# A nanobody against the helical face of an Hpt domain

The target is an Hpt domain-containing protein from a Xanthomonadales bacterium, and the sequence used may be just one domain of it. The site is a helical surface that mixes small residues with charged and aromatic ones.

Target sequence: MTRLSSEAQAQQARLQQKYFDSLPAKRASLAGDWERVQSSDWSDAALAALKAGVHRLAGSAGSYGFDQLGEAAAQLESSLRSGSGAAGFRELIGRQVRELQQALDDGESMACLPRTSKHR

Starting nanobody: QVQLVESGGGLVQAGGSLRLSCAASGSIAGVLQAGWYRQAPGKQRELVAAIYSNGITEYADSVKGRFTLSRDNAKNTVYLQMNSLKPEDTAVYYCNVVDDIAYWGQGTQVTVSS

This is the structural model for those sequences.
Amino acid sequence: MTRLSSEAQAQQARLQQKYFDSLPAKRASLAGDWERVQSSDWSDAALAALKAGVHRLAGSAGSYGFDQLGEAAAQLESSLRSGSGAAGFRELIGRQVRELQQALDDGESMACLPRTSKHR
Amino acid sequence: QVQLVESGGGLVQAGGSLRLSCAASGSIAGVLQAGWYRQAPGKQRELVAAIYSNGITEYADSVKGRFTLSRDNAKNTVYLQMNSLKPEDTAVYYCNVVDDIAYWGQGTQVTVSS
């Protein structure tokens, strides 16, 4: 084995960049899943699709260094798993979808992190 | 790792058609997104067309009605049918597949002469 610890770190950074590059697709997919939930009047099929996409985000984001995204996805996944029995369910899911969308937007802006000192 | 190999690019006269193919080395049946981006000289890479696992499709406004994205999961292949080509469509076209991470092909040149 000729591999060094710094080589492993460089490979991890490349994978994190590839995850970052995937965020626009994830945002578009979430938006579409959410639109279908609303347009289908919360059909079981649309909810299942939303849940599957959210589960994938919850399971992957932290491994690539996107902890806030992973936390937002896990919160929404938990709410979706708890089921639709309560009167406040739709409002809760709507709020948590917006929070997840914000976390995706924040993740996509990571390349624009406050490097405003460079503009000075 | 998924490898993507594009084919079908070339030189075509304005008004003509091309069909791009992207062969994946592994299954694309469960991927989040499959599609095509393009990059013209001196410009940023832009989305051309994408199909998502939830069935939603996206097209750049500049290609709507002219380009059609499709995929064949049994062949692990994504297609872009490009009709009514314009010189402004001249670019390197990249296949893109997203699962947890984004995969890219090396690109295929499309040149549309007037």

Numbering runs sequentially along each chain and follows no antibody scheme. On the target, the site takes in one stretch from K18 to R36 and another from G53 to Y64. Structures and binding changes alike come from a model's assessment of each variant's interface, not from measurement.

## CDR2 near target D33 and R36

The first substitution is N54E. Binder N54 rests against target D33 and hydrogen-bonds to it, with further hydrogen bonds, involving backbone atoms, to target S29 and R36. Predicted binding is greatly reduced. The variant cannot be placed reliably, but a longer, acidic side chain would plausibly be repelled by D33.

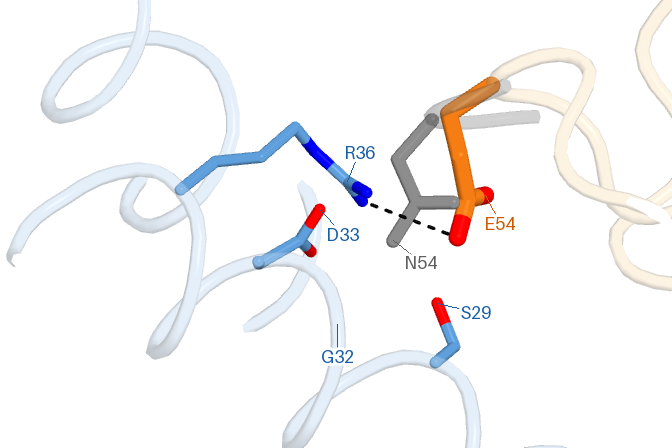
N54E near target S29, G32, D33 and R36, with the old side chain gray, the new one orange and target residues blue. These views use one predicted model apiece and draw its polar contacts as dashes; the text counts only contacts that most of the models share.

G55I changes the neighboring glycine, which only grazes target R36. The predicted effect is negative, and the starting design remains the running best. The modelled complex is too uncertain to show why, though a branched residue may fit this turn less well than flexible glycine.

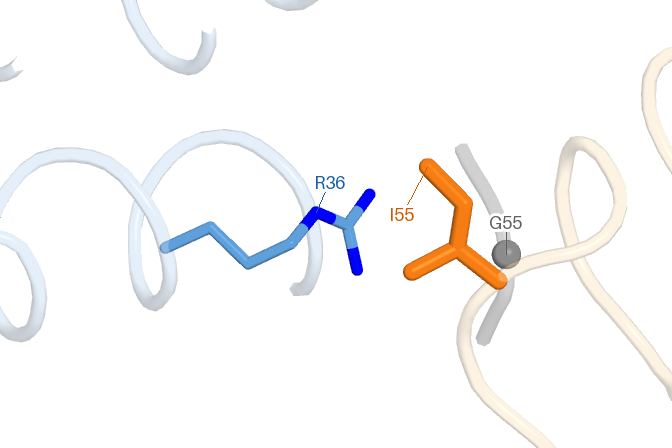
G55I beside target R36.

## CDR1 and CDR2 along the target helix

L32W enlarges a CDR1 leucine that lies against target A25, K26 and S29. Predicted binding is improved, and this variant becomes the running best. The tryptophan gives up A25, keeps K26 and S29, and reaches target L30, G53 and R56. Elsewhere, binder S53 gains a hydrogen bond to target S29, while binder N54 loses its backbone bond to R36. The broad indole ring probably helps by spanning both stretches of the site.

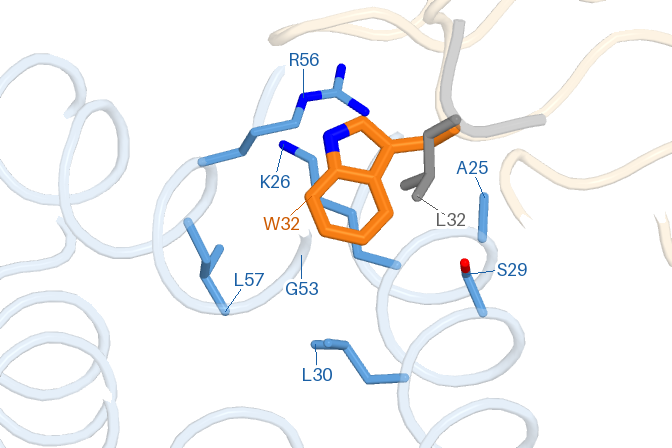
L32W among target A25, K26, S29, L30, G53, R56 and L57.

In CDR2, I56D replaces an isoleucine that makes only glancing contact with target R36 in the running best. The predicted effect is positive, so I56D is carried forward with L32W. The aspartate forms a salt bridge with R36. Giving that arginine a polar partner seems to outweigh two losses, the bond from binder N54 to the target S29 backbone and the contact of binder D100 with target Y64.

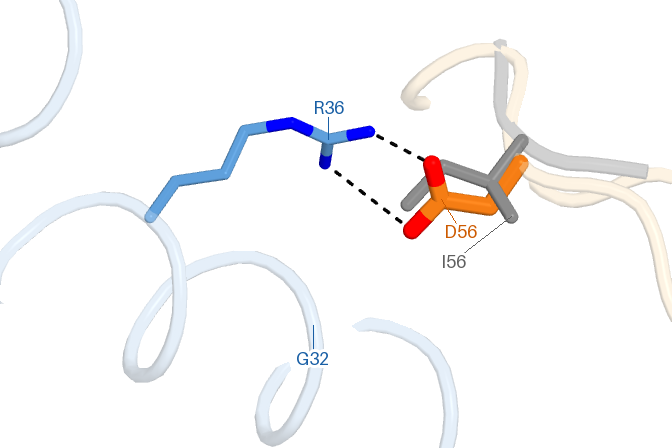
I56D with target G32 and R36.

Y52V shrinks a CDR2 tyrosine that covers target A28 and S29. Predicted binding falls sharply. Valine makes no lasting contact with the target, binder W32 loses target L30, and binder N54 loses its hydrogen bond to target D33. The ring likely fills the space above these small residues and steadies the contacts around it.

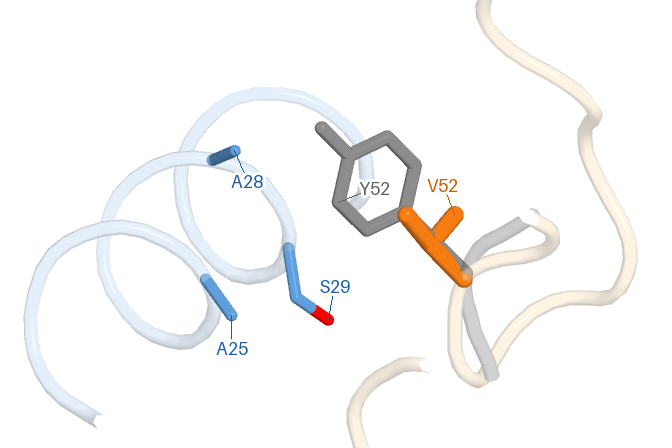
Y52V with target A25, A28 and S29.

G30A adds a methyl group to a CDR1 glycine that makes a backbone hydrogen bond with target R56. Predicted binding is essentially unchanged, and the glycine stays. Alanine makes the same bond, as expected for an interaction that needs no binder side chain.

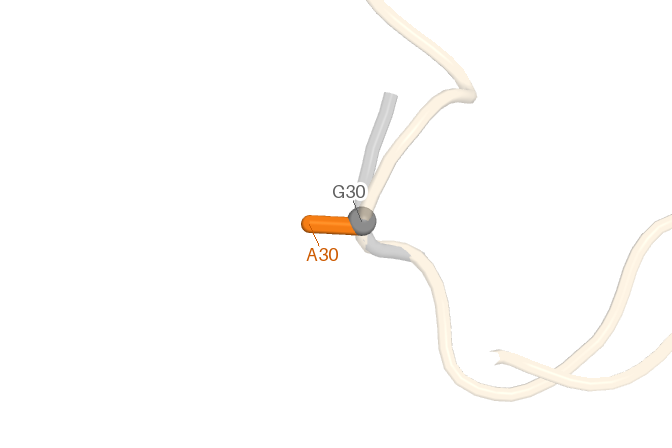
G30A, with no target residue close enough to be drawn.

D56N removes the charge from the binder aspartate paired with target R36. The predicted effect is roughly neutral, and the running best keeps D56. Asparagine hydrogen-bonds to R36 in place of the salt bridge, which suggests that the advantage over isoleucine needs a polar partner for the arginine but not necessarily a charged one.

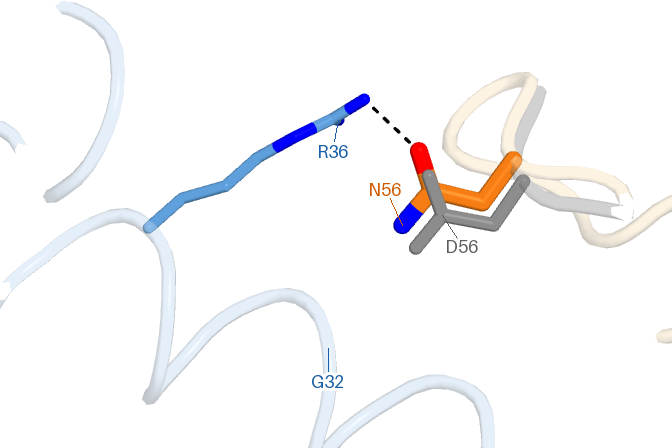
D56N with target G32 and R36.

Y52D puts a short acid in place of the ring over target A28 and S29. Predicted binding is much reduced. No dependable arrangement emerges, but the shared result with valine suggests that losing the large ring is costly whether the replacement is polar or nonpolar.

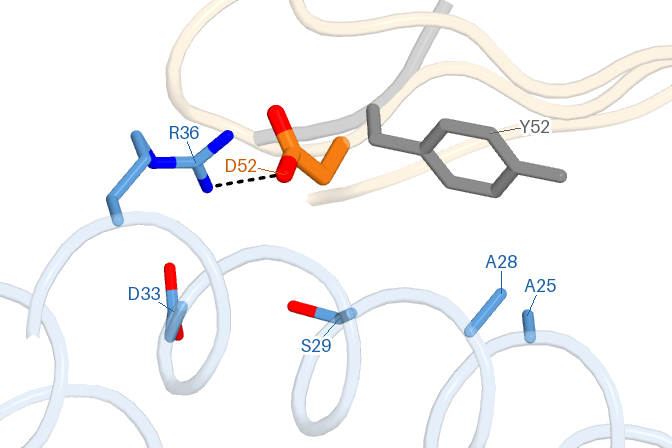
Y52D near target A25, A28, S29, D33 and R36.

W32Q exchanges the tryptophan touching target K26, S29, L30, G53 and R56 for a flexible amide. The predicted effect is strongly negative. Glutamine holds on to K26 alone, by packing and a hydrogen bond. Binder D99 gains a backbone bond to that lysine, but binder Y52 and S53 both lose target S29. The new hydrogen bonds apparently cannot replace the surface that the indole covers.

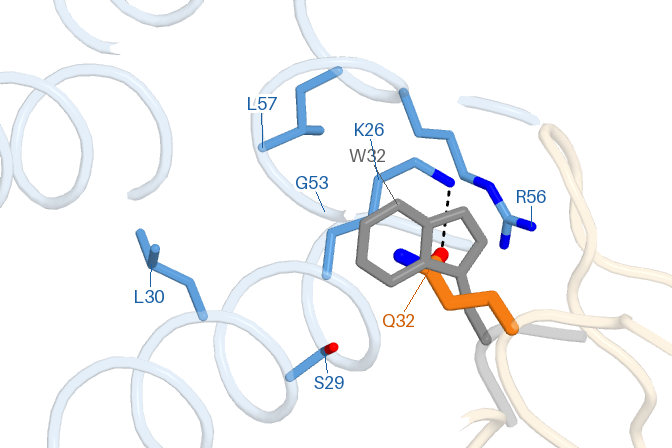
W32Q among target K26, S29, L30, G53, R56 and L57.

W32R puts a long, basic side chain where the indole meets those same residues. Predicted binding drops steeply. The new contacts cannot be read with confidence, but a positive charge between target K26 and R56 would probably be repelled.

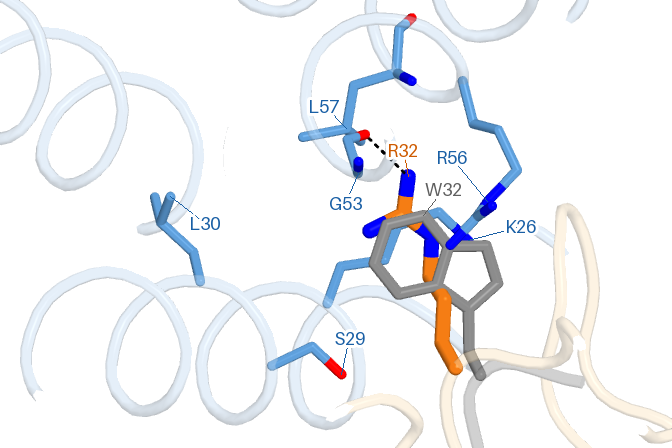
W32R among target K26, S29, L30, G53, R56 and L57.

## CDR3 against target S22

A102W alters a CDR3 alanine that sits against target D21 and S22 and shares a backbone-to-backbone hydrogen bond with target K18. The predicted effect is large and negative. The variant has no trustworthy placement; with the two main chains so close, there may be no room for an indole.

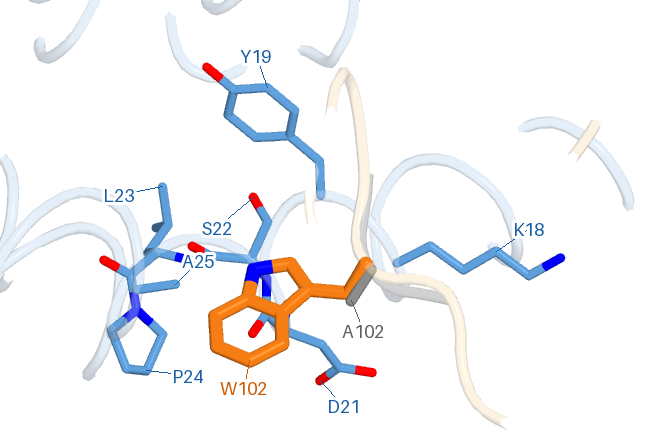
A102W laid onto the earlier design's pose, with target K18, Y19 and D21 through A25.

V98R replaces the binder valine that nestles against target S22 and A25. Predicted binding is severely reduced, and the geometry of the complex is again uncertain. A compact nonpolar residue seems suited to this close approach, where arginine would add bulk and bring a positive charge near target K26.

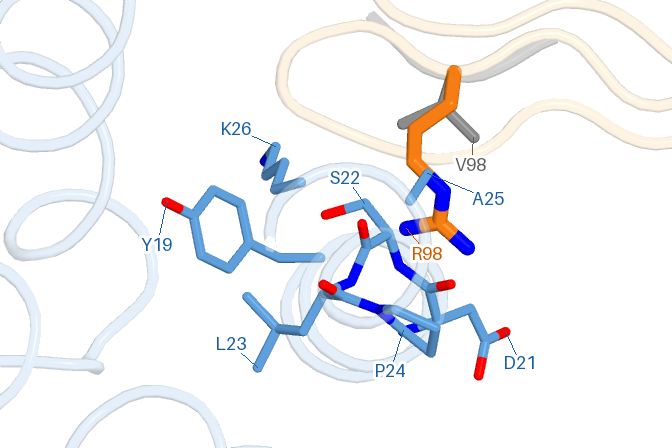
V98R laid onto the earlier design's pose, with target Y19 and D21 through K26.

## The CDR1 and CDR2 side of the interface

W32F substitutes a smaller aromatic ring for the indole that spans target K26, S29, L30, G53 and R56. Predicted binding is reduced, though less than with glutamine or arginine. Phenylalanine keeps K26 and R56 and touches target L57, but loses S29, L30 and G53. Binder N54 meanwhile packs against target R36 and regains its backbone bond there. Taken with leucine, the series suggests that this position rewards both nonpolar character and breadth.

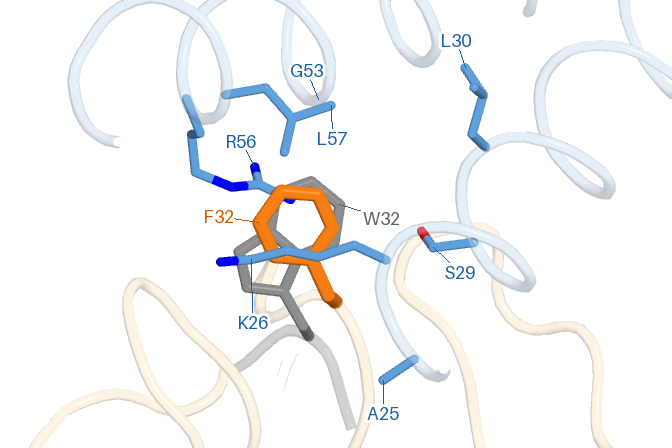
W32F among target A25, K26, S29, L30, G53, R56 and L57.

N54D converts the binder amide that hydrogen-bonds to target D33 into an acid of nearly the same shape. The result is a large reduction in predicted binding. The aspartate forms a salt bridge with target R36 but lies close to the negative charge of D33. Since both acids fare badly here, repulsion and the loss of a hydrogen-bond donor are likelier causes than side-chain length.

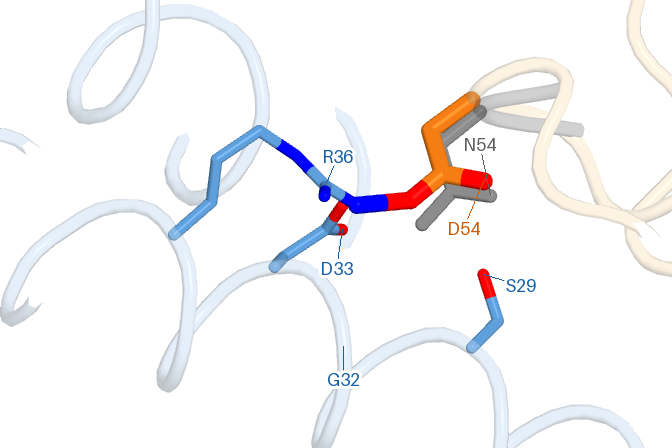
N54D near target S29, G32, D33 and R36.

E58K reverses the charge of a CDR2 residue that has no persistent contact with the target. Predicted binding is improved, and E58K joins the running best. The lysine has no persistent contact either, although binder N54 recovers its backbone bond to target R36 and binder D100 again meets target Y64. Direct contacts do not explain the gain, which may reflect altered electrostatics or loop positioning.

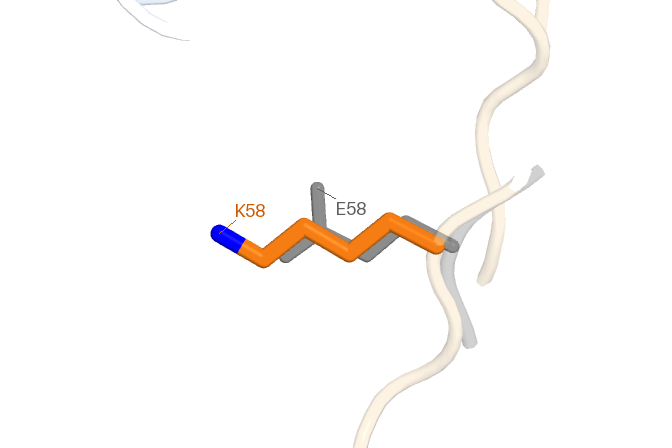
E58K, with no target residue near enough to be drawn.

## CDR3 near target Y19 and Y64

D100I replaces a binder aspartate that leans on target Y64 and makes backbone hydrogen bonds with target S22 and K26. Predicted binding stays about the same, so the aspartate is retained. Isoleucine packs against target Y19 and Y64 and keeps the K26 bond, but not the one to S22. The extra packing may offset that loss.

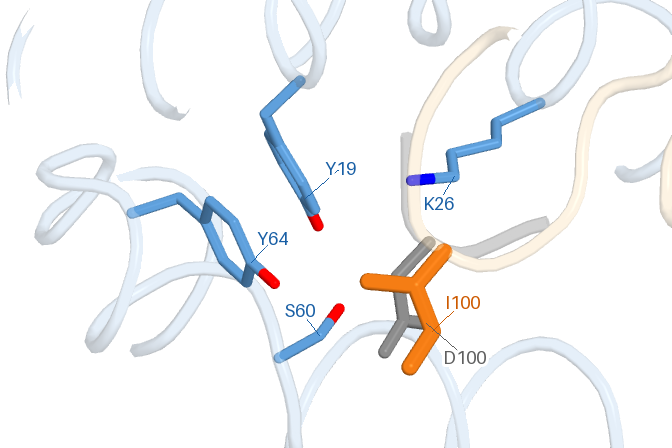
D100I with target Y19, K26, S60 and Y64.

## The whole interface

The best design overall is L32W/I56D/E58K, with a confidently modelled interface and predicted binding greatly improved over the start.

Final nanobody: QVQLVESGGGLVQAGGSLRLSCAASGSIAGVWQAGWYRQAPGKQRELVAAIYSNGDTKYADSVKGRFTLSRDNAKNTVYLQMNSLKPEDTAVYYCNVVDDIAYWGQGTQVTVSS

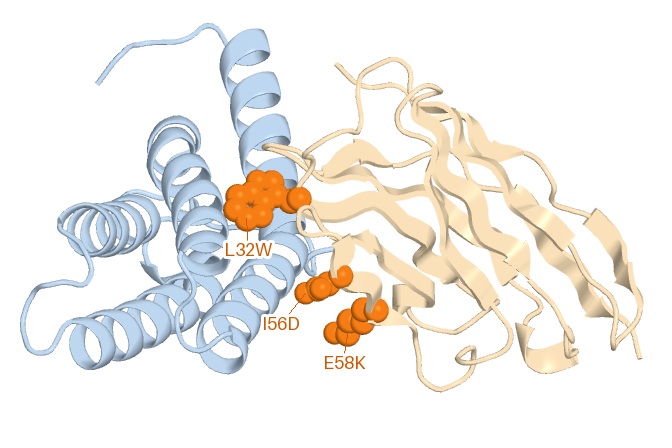
The final complex, with the target pale blue, the binder pale orange and the side chains of L32W/I56D/E58K as orange spheres.

The predictions favor large aromatic residues at two binder positions: tryptophan at 32, reaching from target K26 and S29 across to G53, R56 and L57, and tyrosine at 52, over target A28 and S29. In CDR2 they also favor asparagine at 54 facing target D33, glycine at 55, and aspartate or asparagine at 56 facing target R36. Lysine is preferred to glutamate at 58, for reasons that remain unclear.

In CDR3, the compact V98 and A102 are favored beside target S22. Binder I101 contacts target K18, Y19 and Y64, but no variant tests it. There is some latitude at binder positions 30 and 100, where the hydrogen bonds involve the backbone. The predictions argue against acids at 54, small replacements at 52, polar or basic side chains at 32, and bulky residues at 98 or 102.